# Side-chain replacements in a nanobody designed against a Pseudomonadota helicase

The starting design is a 118-residue nanobody (VHH) modelled against a largely helical surface of a Pseudomonadota helicase, whose sequence here may represent a single domain. All structures, and all effects on binding, are computed rather than measured.

Target sequence: MLKFKFLLWAFAQLLRRKIRRDANAARYVASKNLVCQIRTVSGAGRYFVIKDGTVRSFAGLAATPRFTLTFTSAAKGFEILSAKDAQAAFLRGVGSKDLIISGDFREVLWFQGLTAFLQPPKIVLPYDRTVF

Starting nanobody: QVQLQESGGGLVQAGGSLRLSCAASGTISSDDLMGWYRQAPGKEREFVATIILETARYYADSVKGRFTISRDNAKNTVYLQMNSLKPEDTAVYYCAVMRFGRGFIRYWGQGTQVTVSS

A model of the two together, with the target as the first chain:
């Protein structure tokens, strides 16, 4: 529980820092207006407000989030969100129903694009892009 | 390298049904997910549906309750059952493989035309 709550809080801080330091991240969020939340079934969670070119988070749950990520437990949420291969862990979690996505999936896709800024750029392989 | 082959499009009257299929040749990464997009004349491509593994299904609001996505992992094939079709569903439907977490489409199919007459 404590590790999960700290991870959610830290996530917002890391995103804000990245937005300040990376012009591509800043452009990605510049015109976005989104409220979303990450929670457990038991009710622990944080919601995130993306507005005015920045990301803020708040303890608790929003009244009308555009989407919600619901983990079956805080332990499972921490495991998935802190995994080395977080994208694969996320998809396996959805498939196993340890993670339930509700709401507007297009906004989930947008949010995952934002979180990609927290990962190091991968080396481009010839098959993944034009050239070299 | 993945190739996507759509089938099942055609002309149908409003209220009718169609079933689209998309067979993938090649290996789909565990970081990727398959789904359907569509593009109506004069509009941008828009998300229609995706399935994660064989269990979790997500839809655009405009198609919820009418469209059902499913997947046969053994055949690397996804399906889109489209019921209660409306003229506004008229579009070219594309199968796609998206890199989750990077937010981009790795592979597009050639598209299949769906036309719903009133």

Residues are numbered sequentially along each chain. The binder's Leu33 (CDR1), Phe47 (framework), and Thr50, Ile52 and Tyr58 (CDR2) cover a hydrophobic patch comprising target Leu91, Val94, Ile101 and Phe105. From CDR3, Met98 and Phe100 reach target Leu109. Each mutant is compared with its parent, the best design up to that point.

## 1. Tyr58Glu

Tyr58Glu in CDR2 is predicted to impair binding severely. The parent's tyrosine lies against target Val94, Ile101 and Phe105, whereas the mutant cannot be placed reliably. A carboxylate is probably a poor substitute for an aromatic ring on this nonpolar surface.

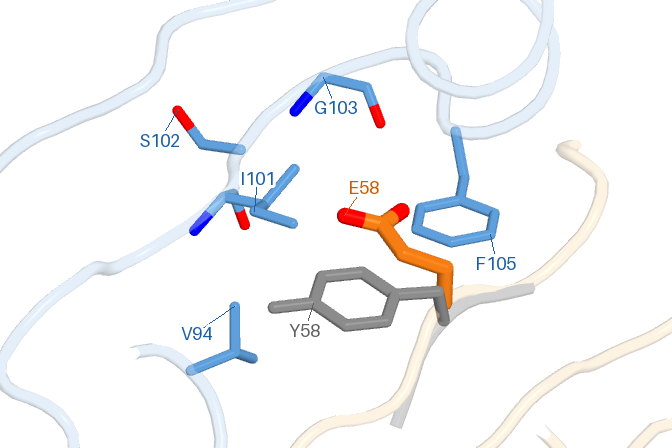
Tyr58Glu laid onto the parent's pose near target Val94, Ile101 and Phe105, with the old side chain gray, the new one orange and target residues blue. Dashes in these pictures mark polar contacts in a single prediction; the text follows the consensus of the predictions, so the two can differ.

## 2. Thr50Phe

Thr50Phe gives a far poorer predicted binder. The small CDR2 threonine touches target Phe105, and with phenylalanine no dependable complex emerges. There may be too little room here for a second ring.

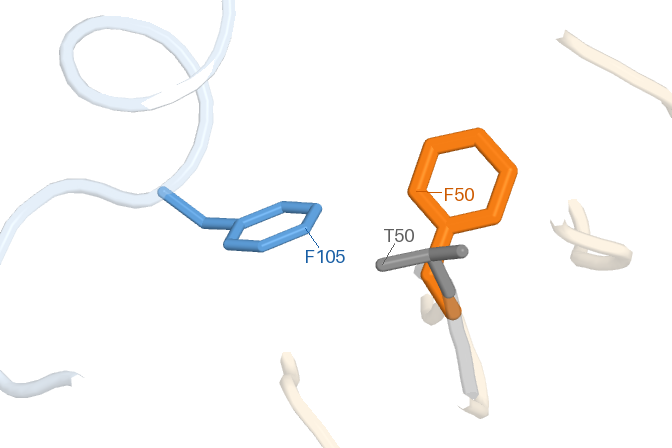
Thr50Phe beside target Phe105.

## 3. Ser30Asp

With Ser30Asp in CDR1, predicted binding is essentially unchanged, and the parent stays. Serine only grazes target Ala88 and Leu91. Aspartate forms a salt bridge with target Arg92 but also approaches target Asp85, so attraction and repulsion may cancel.

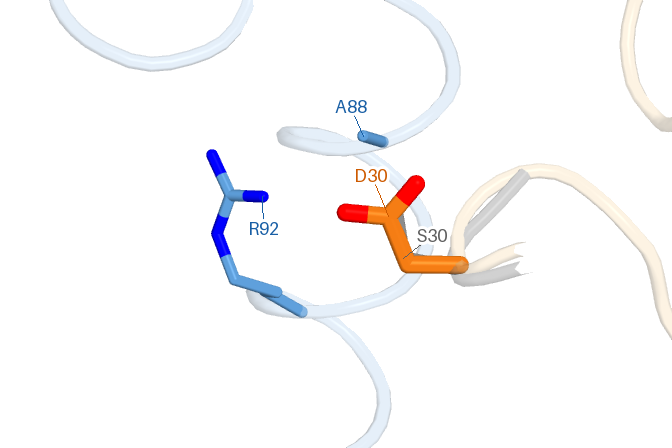
Ser30Asp with target Ala88 and Arg92.

## 4. Ile105Leu

Ile105Leu in CDR3 is predicted to improve binding and is carried forward. Neither side chain makes a lasting target contact, but the nanobody shifts. Its Arg102 now meets target Phe117 and its Phe104 meets target Leu109, while its Phe100 leaves target Phe90 and Leu91. The benefit seems indirect: moving the side-chain branch away from the backbone may let the loop settle differently.

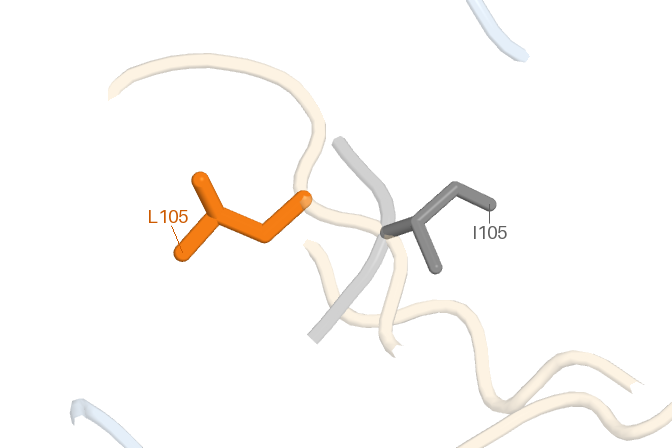
Ile105Leu with the old binder laid onto the new pose and no target residue near enough to draw.

## 5. Asp31Leu

Asp31Leu in CDR1 is predicted to be harmful. In this parent, aspartate touches target Ala88 and, although close to target Asp85, forms a salt bridge with target Lys122. Leucine retains only the Ala88 contact, suggesting that the ion pair outweighs the nearby repulsion.

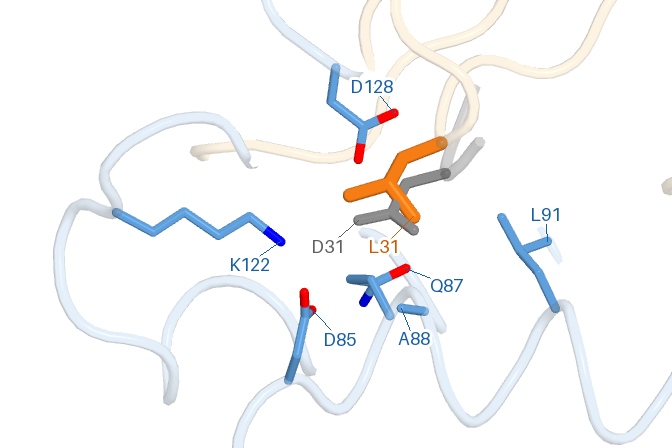
Asp31Leu among target residues including Asp85, Ala88 and Lys122.

## 6. Phe100Ile

Predicted binding is sharply reduced by Phe100Ile. The CDR3 ring rests against target Gln87, Leu109 and Gln112; isoleucine, in a shifted pose, meets Leu91 and Gln112. Both side chains are hydrophobic, so the ring's reach and flat shape probably matter.

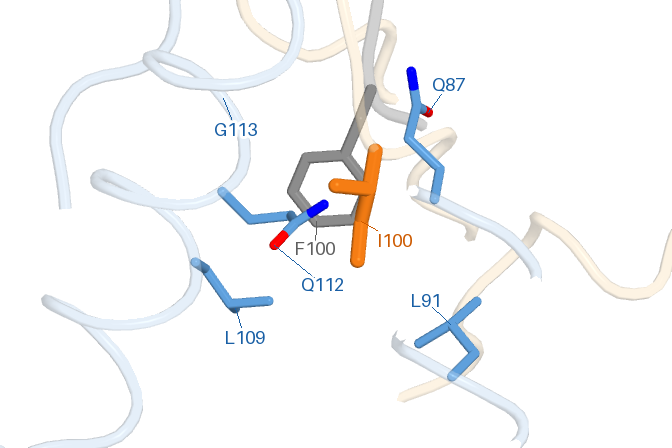
Phe100Ile with target Gln87, Leu91, Leu109 and Gln112.

## 7. Arg102Ile

Arg102Ile in CDR3 is predicted to be very harmful. The pose shifts, yet isoleucine preserves the contact with target Phe117 and removes a positive charge from the vicinity of target Lys18. These contacts do not explain the loss.

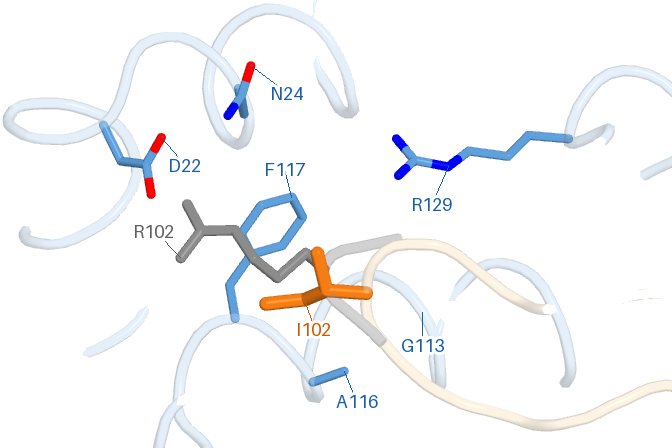
Arg102Ile near target Asp22, Ala116 and Phe117.

## 8. Leu33Met+Phe104Ile

Leu33Met+Phe104Ile is predicted to be harmless but brings no clear gain, and is not kept. In CDR1, methionine takes over leucine's contact with target Leu91. In CDR3, isoleucine holds target Leu109 and adds Trp110, while a shift brings binder Tyr107 against target Pro126 and Tyr127. The two sites appear to tolerate these hydrophobic replacements, at least together.

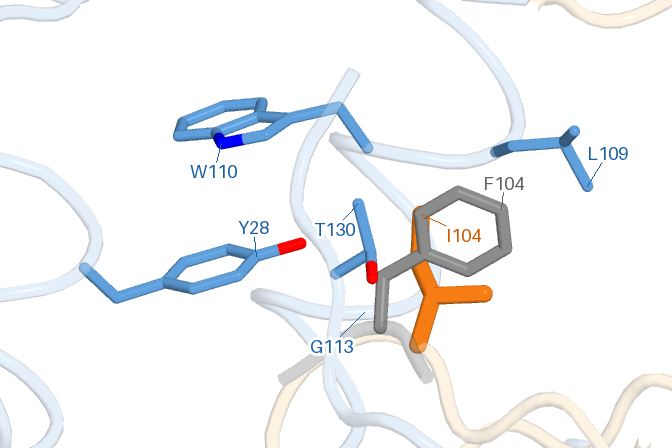
Phe104Ile with target Tyr28, Leu109 and Trp110.

## 9. Arg102Met+Phe104Asn

The CDR3 mutant Arg102Met+Phe104Asn is a much poorer predicted binder. Position 102 leaves target Phe117 and merely skims Gln112 and Lys122, while position 104 loosens its hold on target Leu109. The nanobody moves, and its Asp31 loses the salt bridge to target Lys122. Weaker CDR3 packing may contribute, but neither replacement can be singled out.

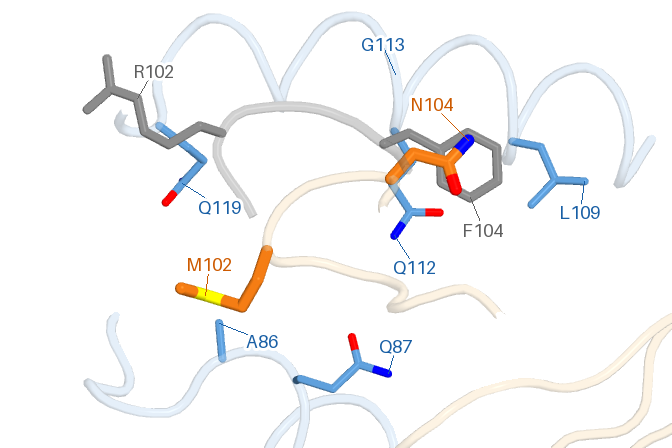
Arg102Met+Phe104Asn near target Leu109, Gln112 and Gly113, with the old binder laid onto the new pose.

## 10. Leu33Pro+Ile52Thr

Leu33Pro+Ile52Thr is predicted to impair binding greatly. Both parent residues touch target Leu91, and Ile52 also reaches target Val94 and Phe105; the mutant has no trustworthy placement. Proline may distort the CDR1 backbone and threonine offers less nonpolar surface in CDR2, though their effects cannot be separated.

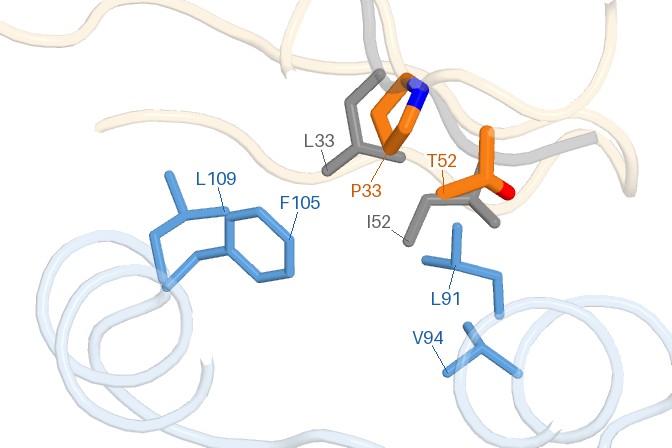
Leu33Pro+Ile52Thr laid onto the parent's pose near target Leu91, Val94 and Phe105.

## 11. Gly26Val

Gly26Val leaves predicted binding about the same and is not retained. This CDR1 glycine brushes target Tyr127, whereas valine finds no consistent partner. Although a shift brings binder Phe47 onto target Leu109, position 26 itself appears peripheral.

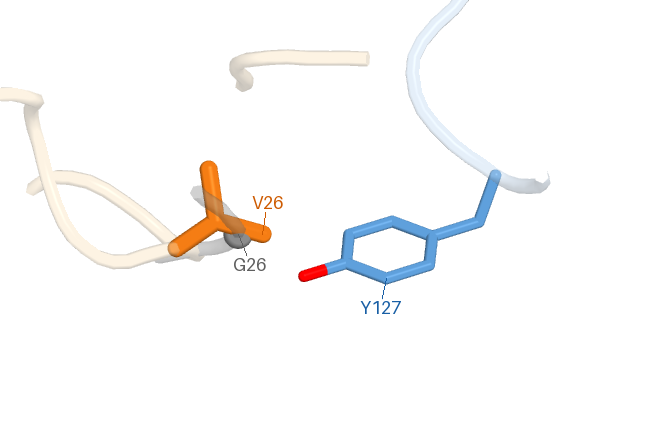
Gly26Val beside target Tyr127.

## 12. Phe104Leu

Phe104Leu in CDR3 is predicted to be helpful, and this mutant becomes the parent. Both side chains lie against target Leu109. The smaller leucine may fit the helix surface more comfortably, but the contacts alone do not reveal why it is preferred.

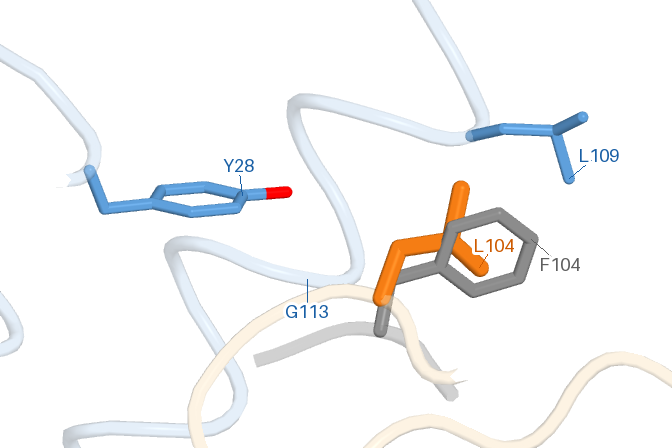
Phe104Leu with target Tyr28, Leu109 and Gly113.

## 13. Arg106Tyr

Predicted binding is reduced by Arg106Tyr in the binder's CDR3. Neither residue engages the target consistently. Elsewhere, binder Asp31 loses its salt bridge to target Lys122 and binder Met98 leaves target Leu109, although binder Leu53 gains target Gly95. The cost is presumably indirect.

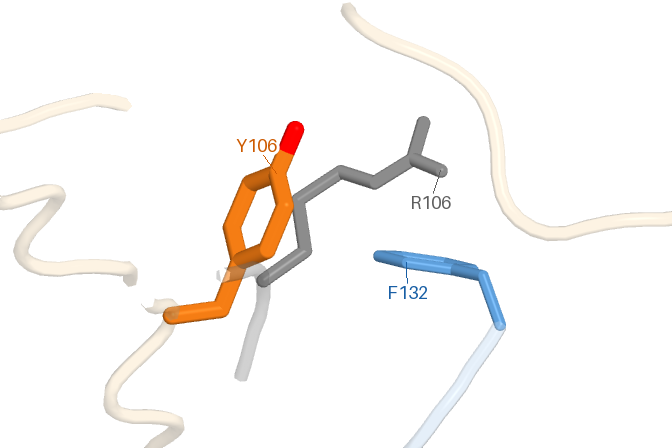
Binder Arg106Tyr beside target Phe132.

## 14. Asp31Leu+Arg106Tyr

Asp31Leu+Arg106Tyr yields a poorer predicted binder. Leu31 touches target Ala88 and Leu91 but cannot pair with Lys122, and Tyr106 just reaches target Leu109. The shifted pose adds hydrogen bonds from binder Arg45 to target Arg106 and from binder Thr55 to target Gly95. These apparently fail to offset two replacements that are each unfavorable alone.

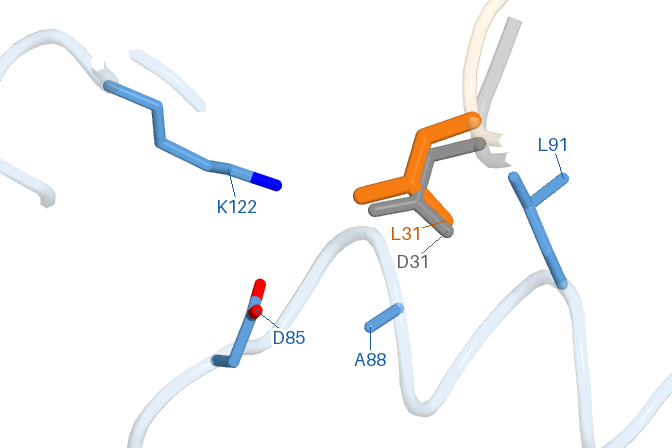
Asp31Leu with target Asp85, Ala88, Leu91 and Lys122.

## 15. Tyr58Ser

Tyr58Ser is predicted to be highly harmful. Tyrosine covers target Ile101 and Phe105 in the parent, while the mutant's position is uncertain. Since a small neutral residue fares badly here, as glutamate does, loss of the ring is the likely common cause.

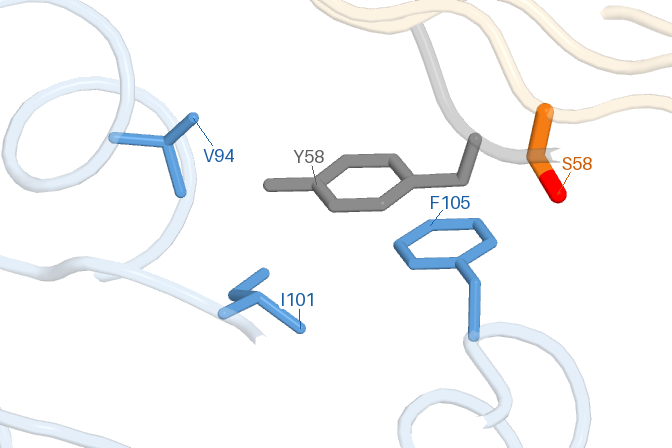
Tyr58Ser with target Val94, Ile101 and Phe105.

## 16. Leu53Gly+Gly101Met

Predicted binding is improved by Leu53Gly+Gly101Met, and both replacements are kept. In CDR2, leucine lightly touches target Leu91, Arg92 and Gly95, and glycine retains only the last. In CDR3, position 101 grazes target Ala116 before and after. Such marginal contacts neither explain the gain nor show which replacement supplies it.

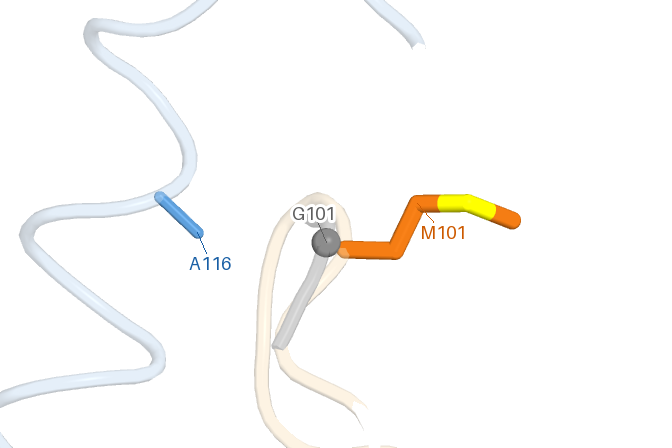
Gly101Met beside target Ala116.

## 17. Ala56Leu

Ala56Leu in CDR2 is predicted to impair binding strongly. Alanine sits just within reach of target Val94, whereas leucine meets target Trp9 and Gln13 in a different pose. The larger side chain may not fit the original arrangement.

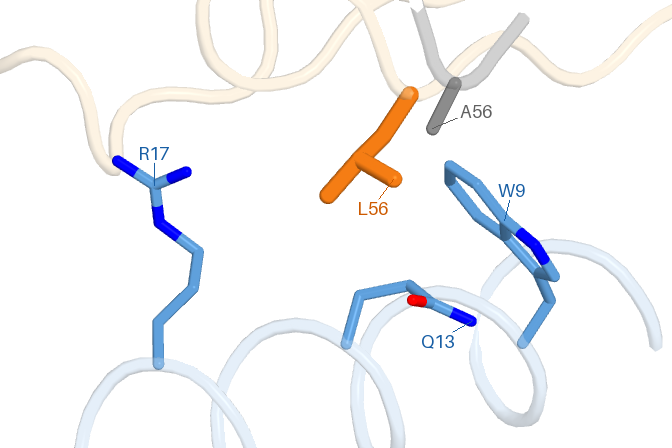
Ala56Leu near target Trp9, Gln13 and Arg17, with the old binder laid onto the new pose.

## 18. Arg102Asn

With Arg102Asn, predicted binding is greatly reduced. In this parent, arginine lies against target Phe117 and forms a salt bridge with target Asp22, despite nearby Lys18. Asparagine makes neither contact, and as the pose shifts, binder Phe47 and Met98 leave target Leu109. Taken with the isoleucine and methionine mutants, this suggests that the site favors length and positive charge together.

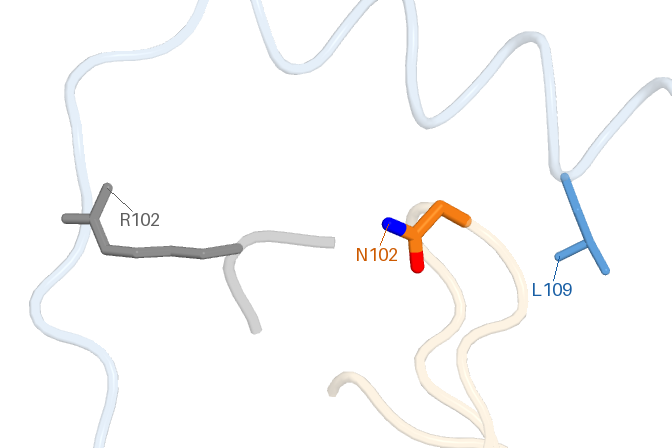
Arg102Asn near target Leu109, with the old binder laid onto the new pose.

## The final design

The best design is mutant 16, which carries Leu53Gly+Gly101Met+Phe104Leu+Ile105Leu. It is a far better predicted binder than the starting nanobody, and its interface is modelled with confidence.

Final sequence: QVQLQESGGGLVQAGGSLRLSCAASGTISSDDLMGWYRQAPGKEREFVATIIGETARYYADSVKGRFTISRDNAKNTVYLQMNSLKPEDTAVYYCAVMRFMRGLLRYWGQGTQVTVSS

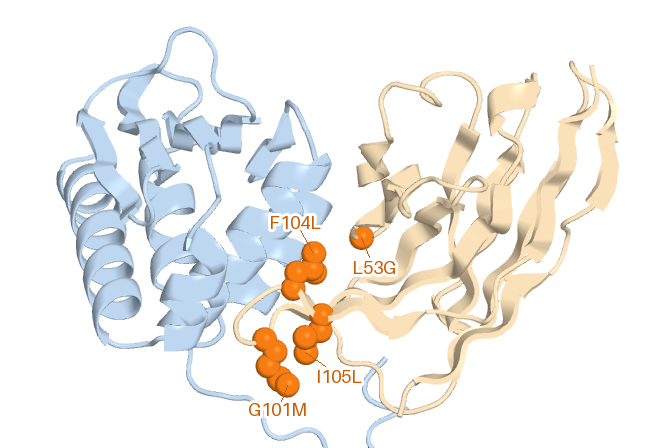
The final complex, with the target pale blue, the binder pale orange and side chains that differ from the start as orange spheres.

## What the target wants from a binder

The predictions favor close nonpolar coverage of target Leu91, Val94, Ile101 and Phe105. On the binder, this means an aromatic ring at 58, hydrophobic residues at 33 and 52, and small side chains at 50 and 56. Target Leu109 is covered by binder Phe47, Met98, Phe100 and Leu104, with phenylalanine preferred over isoleucine at 100 and leucine over phenylalanine at 104.

Around this core, the favored model pairs binder Asp31 with target Lys122, sets binder Arg102 against target Asp22 and Phe117, and joins binder Gly103 to target Gly113 by a backbone hydrogen bond. Binder Leu105, and Gly53 together with Met101, are favored despite little direct contact.

The predictions argue against removing the binder's rings at 58 and 100, neutralizing its Asp31 or Arg102, adding bulk at 50 or 56, placing tyrosine at 106, or combining proline at 33 with threonine at 52.